The target is the BAH domain of DNA (cytosine-5)-methyltransferase 2 from Zea mays.

Target sequence: IVYCLGDDVYVKAGENEADYIGRITEFFEGTDRCHYFTCRWFFRAEDTVINSLVSINVDGHKHDPRRVFLSEEKNDNVLDCIISKVKIVHVDPNMDPKAKAQLIEHCDLYYDMSYSVAYSTFANIS

Starting nanobody, numbered sequentially along the chain: QVQLQESGGGLVQPGGSLRLSCAASGFTFSNYNMYWVRQAPEKGLEWVSTIRFIPGRKYYKDSVKGRFTVSRDNAKNTLYLQMNSLKPEDAAQYYCAKGYGFGTTDPRDLGDIDYRGQGTQVTVSS

Here is the predicted structure of the unmutated complex.
């Protein structure tokens, strides 16, 4: 399997843990001669402050498990940690609901907001 | 050149609190899982807590869950352990430890530790 810059991938987290989700921004060989990649992370709702704000008492609303949040957080990882590609679609926050439904019908994941780890805040991504 | 310097230990009465700090240098702190481990006299090294390089995934030994809180400040290259409701069985030399660079292993596995500091002593007595 060939990975390219801009690919979205699942990255190994650990046994019985949800995989990390990243967008590849760089490939490089370290001084140890190992092959690495840099990725920008997408966060699942449970890895953001939404998890601490959501309760059974809050209107009973459930978060869409396919919705993720793009962050500015980047890390380098050994190439062997990549599990597989994932199809992530960007949804314009102002998109008509019917158009959105059609756009995400066959995607694995989608995002319409960014998440700032430093400030624990969300912002729309046009 | 990797350096981990623990501080904040001391003598405290049962039920008291301490906050440990670990200043890190010589590596890109934000790329690594960080660990707290401890060793009591004549006992083996015991895992206490792990924080993944992605903030929001924290793990604790069952006996400290609810009493200890691990955190990190990547901007200051510092790892923290807030210890509340301390018990005599918590008395030990506490070590800050750095994991290997790919960050995808069992959070409780001591075999993933690359480097650890010299430690700071926590003593709990009436």
């Amino acid at each position: 399997i060939v990975y390219c810059l801009g690919d979205d991938v699942y990255v190994k987290a650990g046994e019985n843990e949800a995989d990390y989700i990243g967008r590849i921004t760089e490939f490089f060989e370290g001084t140890d001669r190992c092959h690495y990649f840099t990725c920008r992370w997408f966060f699942r709702a449970e890895d953001t402050v939404i998890n601490s704000l959501v309760s059974i008492n809050v209107d009973g609303h459930k978060h869409d498990p396919r919705r993720v949040f793009l962050s500015e957080e980047k890390n380098d990882n050994v190439l062997d940690c990549i599990i597989s590609k994932v199809k992530i679609v960007h949804v314009d926050p102002n998109m008509d609901p019917k158009a959105k439904a059609q756009l995400i019908e066959h995607c694995d994941l989608y995002y319409d907001m960014s998440y700032s780890v430093a400030y624990s805040t969300f912002a729309n991504i046009s | 050149q990797v350096q981990l310097q623990e501080s904040g230990g001391g003598l405290v009465q049962p039920g008291g609190s301490l906050r440990l700090s670990c200043a890190a240098s010589g590596f890109t702190f934000s790329n690594y899982n960080m660990y707290w481990v401890r060793q009591a006299p004549e006992k083996g090294l015991e895992w206490v807590s792990t924080i993944r390089f992605i903030p929001g995934r924290k793990y604790y030994k069952d006996s400290v869950k609810g009493r200890f809180t691990v955190s990190r400040d990547n901007a200051k290259n510092t790892l923290y352990l807030q210890m509340n409701s301390l018990k005599p069985e918590d008395a030990a030399q506490y070590y800050c430890a750095k994991g290997y660079g790919f960050g995808t292993t069992d959070p409780r596995d001591l075999g993933d530790i690359d480097y650890r500091g010299q430690g700071t002593q926590v003593t709990v007595s009436s």

All structures and binding outcomes here are computed predictions, and none was measured.

The first mutant carried F53R in CDR2. F53 had no contacts to assign, because the starting nanobody could not be placed reliably on the target. The mutant ranked far better and became the best design so far. R53 lay against target N75 and hydrogen-bonded to N77 and the backbone of D76, suggesting that this polar patch suited a long side chain able to donate hydrogen bonds.

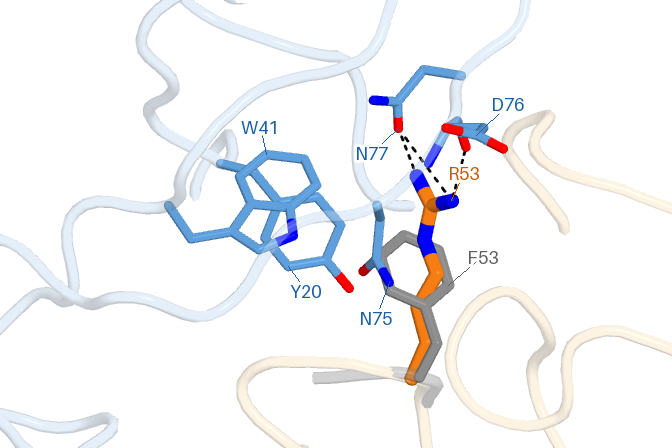
F53R near target Y20, W41, N75, D76 and N77, with the old side chain gray, the new one orange and target residues blue. Here and below, any dashes link polar atoms that lie close in one sampled model; the text goes by what most predictions agree on, which may be fewer bonds.

K58T/G101P/F102L was built on that design. K58 in CDR2 and G101 in CDR3 made no steady contact, while F102 rested on target Y36, D76, N77 and V78. The mutant underperformed in silico and was dropped. L102 kept the same partners, and T58 and P101 found none, but binder R53 lost its bond to the target D76 backbone and binder P55 left target Y20 and F43 for V117. The cost may thus have arisen in CDR2, though no single replacement could be blamed.

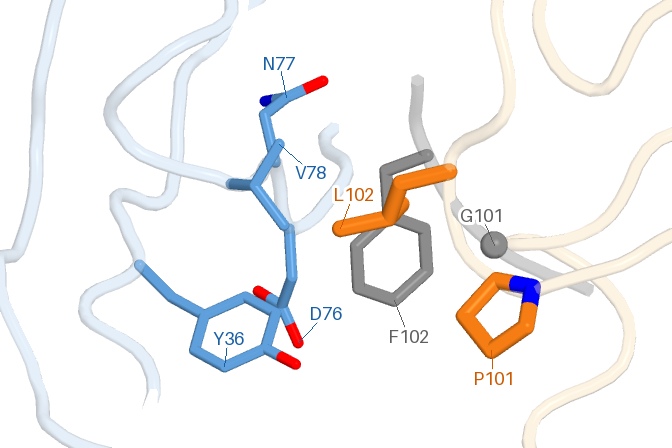
F102L and G101P near target Y36, D76, N77 and V78.

In G56S/T104G/I113L, only T104 of CDR3 had been touching the target, at K12 and A13. The combination was predicted to be neutral and was not kept. Backbone hydrogen bonds joined binder G104 to target A13 and binder I54 to target W41. However, binder Y59 lost target E17, and binder F102 lost target N77 and V78, so gains and losses plausibly cancelled.

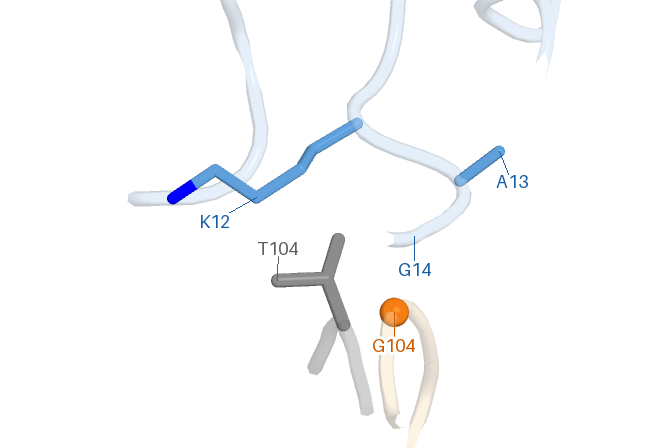
T104G beside target K12, A13 and G14.

T105I altered a CDR3 residue that only grazed target A13 and G14. It probably ranked worse and was set aside. I105 just brushed target G14 and E15, offering little burial for a hydrophobic group. Binder R53 again lost its bond to the target D76 backbone, and binder P55 left target Y20 and F43, changes the local contacts did not explain.

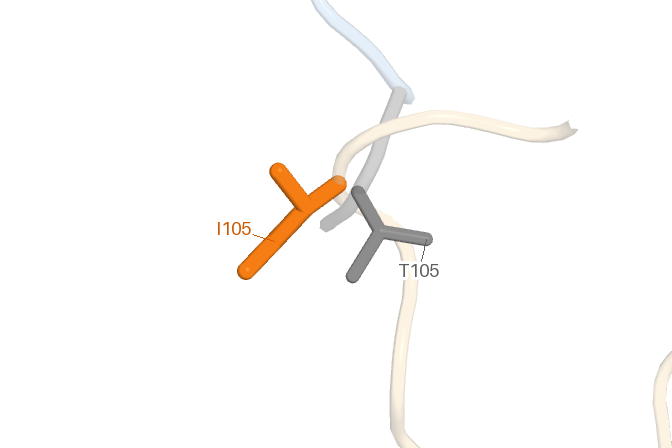
T105I, with no target residue near enough to draw.

Next came I54P/P55F/G99A. In CDR2, I54 had touched target W41, F43 and E73, and P55 had touched target Y20, F43 and D47. G99 in CDR3 had no steady partner. This mutant outperformed the F53R design in silico, and all three replacements were carried forward. P54 sat against target Y20 and W41, F55 met target Y20, W41, F42, F43 and D47, and the backbone of binder R53 gained a hydrogen bond to target Y20. A phenyl ring likely suited this aromatic cluster, although the replacements were not tested separately.

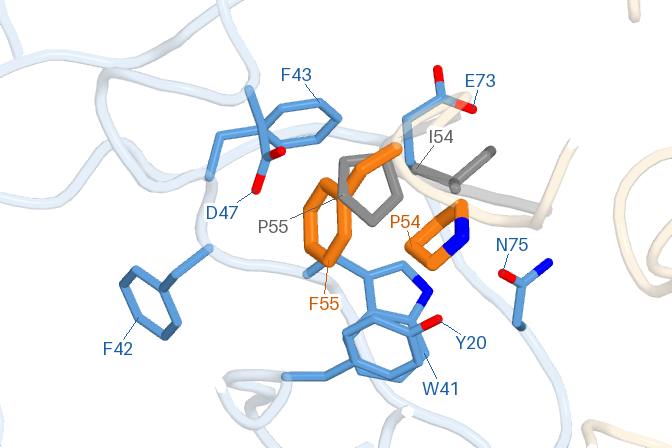
P55F and I54P among target Y20, W41, F42, F43, D47, E73 and N75.

T104E changed a threonine that by now only skimmed target A13 and G14. Predicted to be beneficial, it joined the best design so far. E104 itself made no steady contact, but binder R52 gained packing with target G14 and a hydrogen bond to Y20, and binder Y59 bonded to the target E15 backbone. Binder R57 lost its salt bridge to target E17 and its bond to A18, while escaping the like charge of target R44. The benefit appeared indirect, perhaps from the loops settling differently.

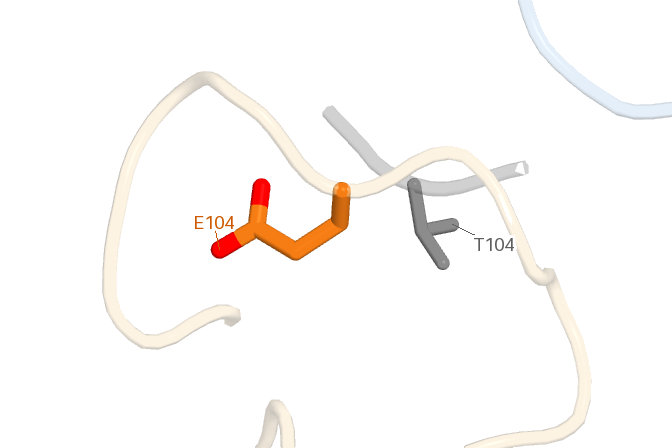
T104E, with no target residue within drawing range.

R57K/Y59R/D106R involved residues facing an acidic target loop. R57 had leaned on target E17, Y59 had packed against target E15 and bonded to its backbone, and D106 had held a like charge near that same glutamate. The mutant ranked far worse and was discarded. No reliable binding arrangement remained. Added positive charge might have seemed complementary, but it may not have made up for the specific contacts given up.

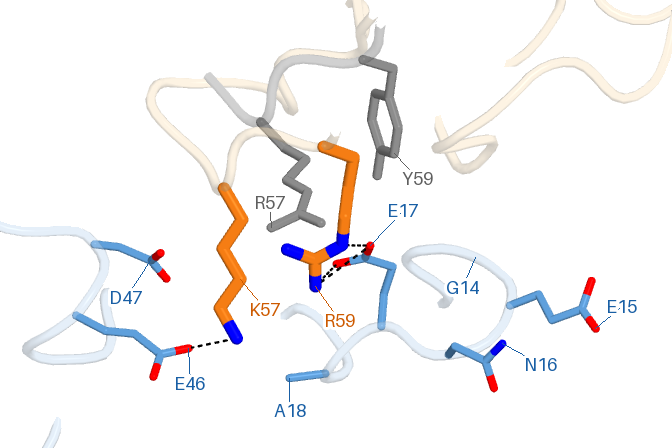
R57K and Y59R near target G14, E15, N16, E17, A18, E46 and D47.

R53Q replaced the arginine that contacted target N75, D76 and N77 and, through its backbone, Y20. The replacement was predicted to be strongly deleterious, so R53 stayed. The nanobody could no longer be placed with confidence. Glutamine can donate hydrogen bonds, but it presumably lacked the reach or charge needed here.

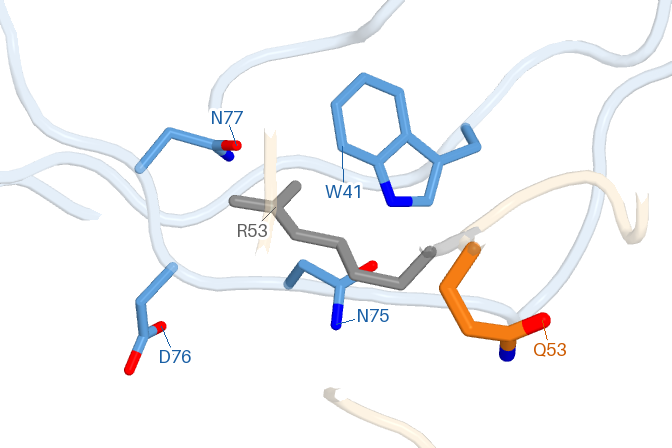
R53Q beside target W41, N75, D76 and N77.

F102L was then tried alone, where the ring had rested on target Y36, D76 and N77. It ranked slightly worse, and F102 was retained. Leucine reached the same residues, so it seemed a passable substitute. Elsewhere, binder R52 traded its contacts with target G14, E17 and Y20 for a bond to the A13 backbone, while binder R57 and Y59 gained polar contacts that may have softened the loss.

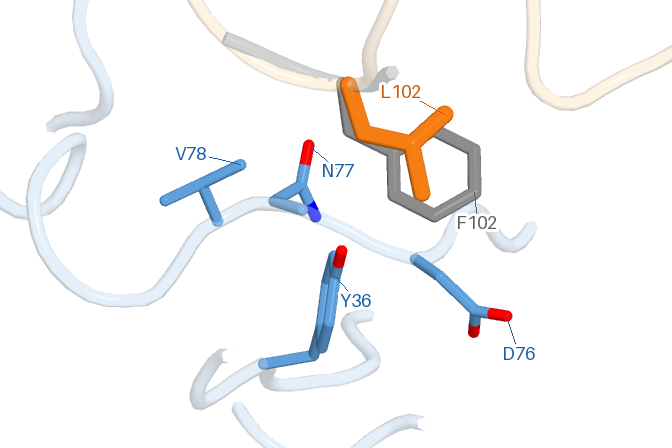
F102L beside target Y36, D76, N77 and V78.

N31K/R57Q/F102Y spanned all three CDRs. N31 in CDR1 had hydrogen-bonded to target N75 and D76, R57 had touched target E17, and F102 had touched target Y36, D76 and N77. The mutant underperformed by a wide margin in silico and was rejected. With no dependable model of the complex, the loss could not be divided among the replacements.

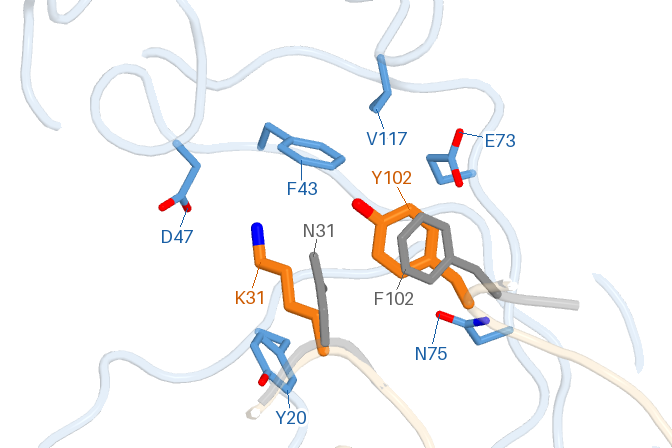
F102Y and N31K, with the old binder overlaid on the new pose, near target Y20, F43, D47, E73, N75 and V117.

N31S isolated one of those positions, where asparagine had bonded to target N75 and to both the side chain and backbone of D76. It ranked far worse, leaving N31 in place. No trustworthy pose emerged. Serine is also polar, but it was probably too short to reproduce the network of an amide, which donates and accepts hydrogen bonds through separate atoms.

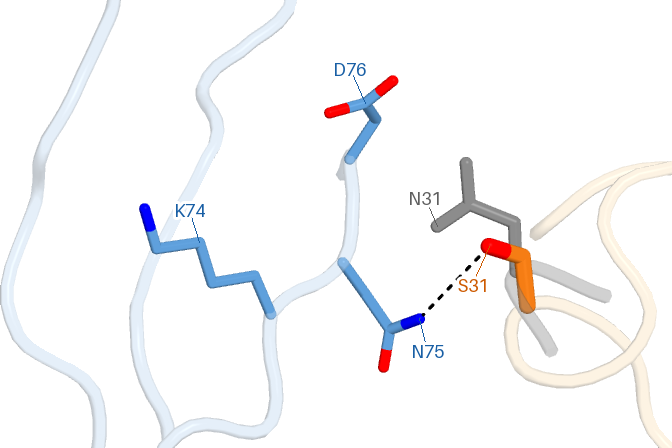
N31S beside target K74, N75 and D76.

R53L put a branched hydrophobic residue where arginine had engaged target Y20, N75, D76 and N77. The prediction was strongly deleterious, and the mutant was dropped. Its placement on the target was uncertain. Leucine could mimic part of arginine's aliphatic stem, but the missing polar tip likely mattered more.

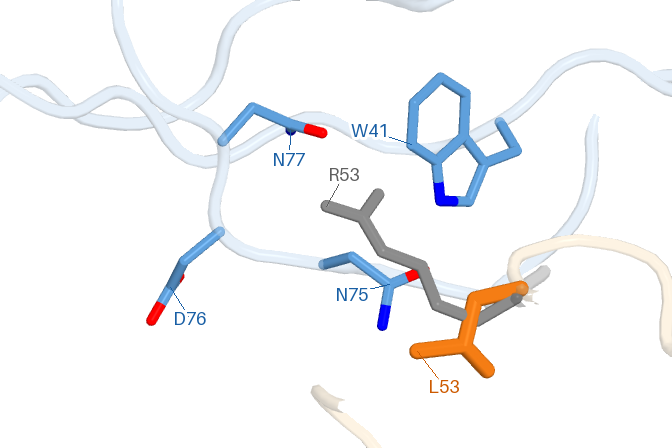
R53L near target W41, N75, D76 and N77.

R53P exchanged the same arginine, with its backbone bond to target Y20 and its hold on N75 through N77, for proline. This mutant also ranked far worse and was not kept. It yielded no credible pose. Proline has no hydrogen-bond donor and restricts the backbone, either of which could have contributed.

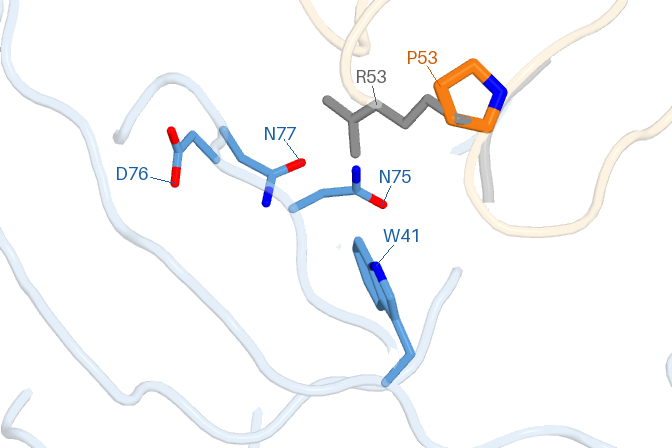
R53P near target W41, N75, D76 and N77.

F55Y added a hydroxyl to the ring lying against target Y20, F43 and D47. In silico it underperformed severely, so F55 remained. The pose shifted: Y55 met target E73 and V117 instead, binder P54 lost target Y20, and binder R52 lost its salt bridge to target E17. The aromatic site may have had neither room nor a bonding partner for the hydroxyl.

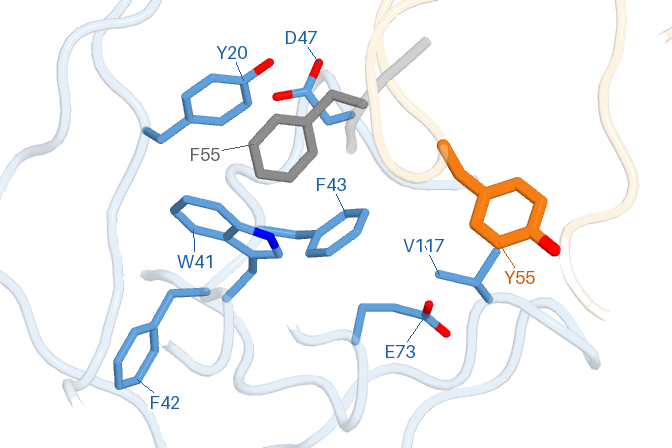
F55Y with target Y20, W41, F42, F43, D47, E73 and V117.

R53F/P54I/E104T restored three starting residues. R53 had engaged target Y20 and N75 through N77, P54 had touched target Y20 and W41, and E104 had no steady partner. The mutant ranked far worse and was discarded. In a shifted pose, F53 lay on target Y20, W41 and N75, I54 on target W41, F43 and E73, and T104 on target Y20, N77 and C81. The arginine's hydrogen bonds were gone, as were those from binder N31 to target D76, and the new packing apparently could not compensate.

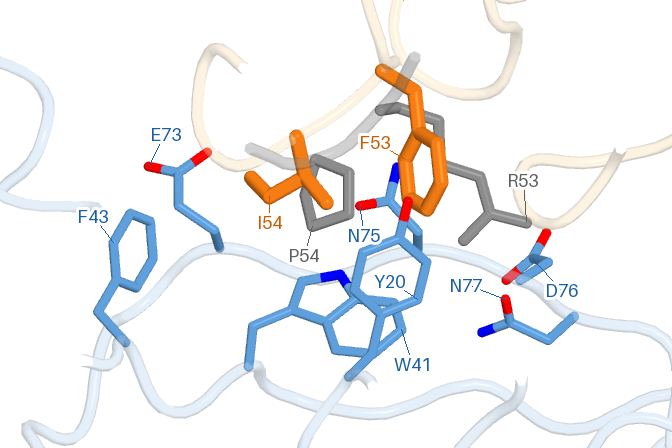
R53F and P54I among target Y20, W41, F43, E73, N75, D76 and N77.

The best design overall carried F53R/I54P/P55F/G99A/T104E. It ranked far better than the start and had a confidently predicted interface.

Final sequence: QVQLQESGGGLVQPGGSLRLSCAASGFTFSNYNMYWVRQAPEKGLEWVSTIRRPFGRKYYKDSVKGRFTVSRDNAKNTLYLQMNSLKPEDAAQYYCAKAYGFGETDPRDLGDIDYRGQGTQVTVSS

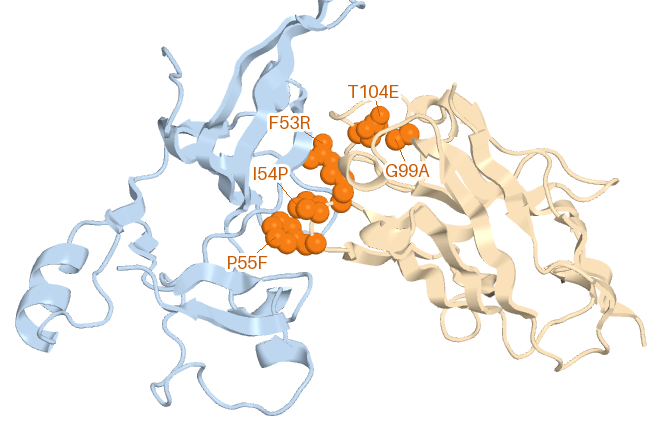
The final complex, with the target pale blue, the binder pale orange and side chains that differ from the start as orange spheres.

The predictions favor a binder that meets the target's polar N75 to N77 stretch with well-placed hydrogen bonds, from asparagine at binder position 31 and arginine at 53. Beside them, phenylalanine at 102 covers target Y36, D76 and N77, with leucine slightly behind. Against target Y20, W41 and F43, they favor nonpolar rings, supplied by binder P54 and F55, though the proline was never tested alone. The acidic target loop at E15 and E17 is met by binder R52, R57, Y59 and R108 and the backbone of T105, while glutamate at binder position 104 seems to help indirectly.

The predictions argue against replacing binder R53, shortening N31, adding a hydroxyl to F55 and, less certainly, putting isoleucine at 105. They also disfavor the combination R57K/Y59R/D106R, which suggests that preserving specific contacts matters more here than simply matching the target's charge.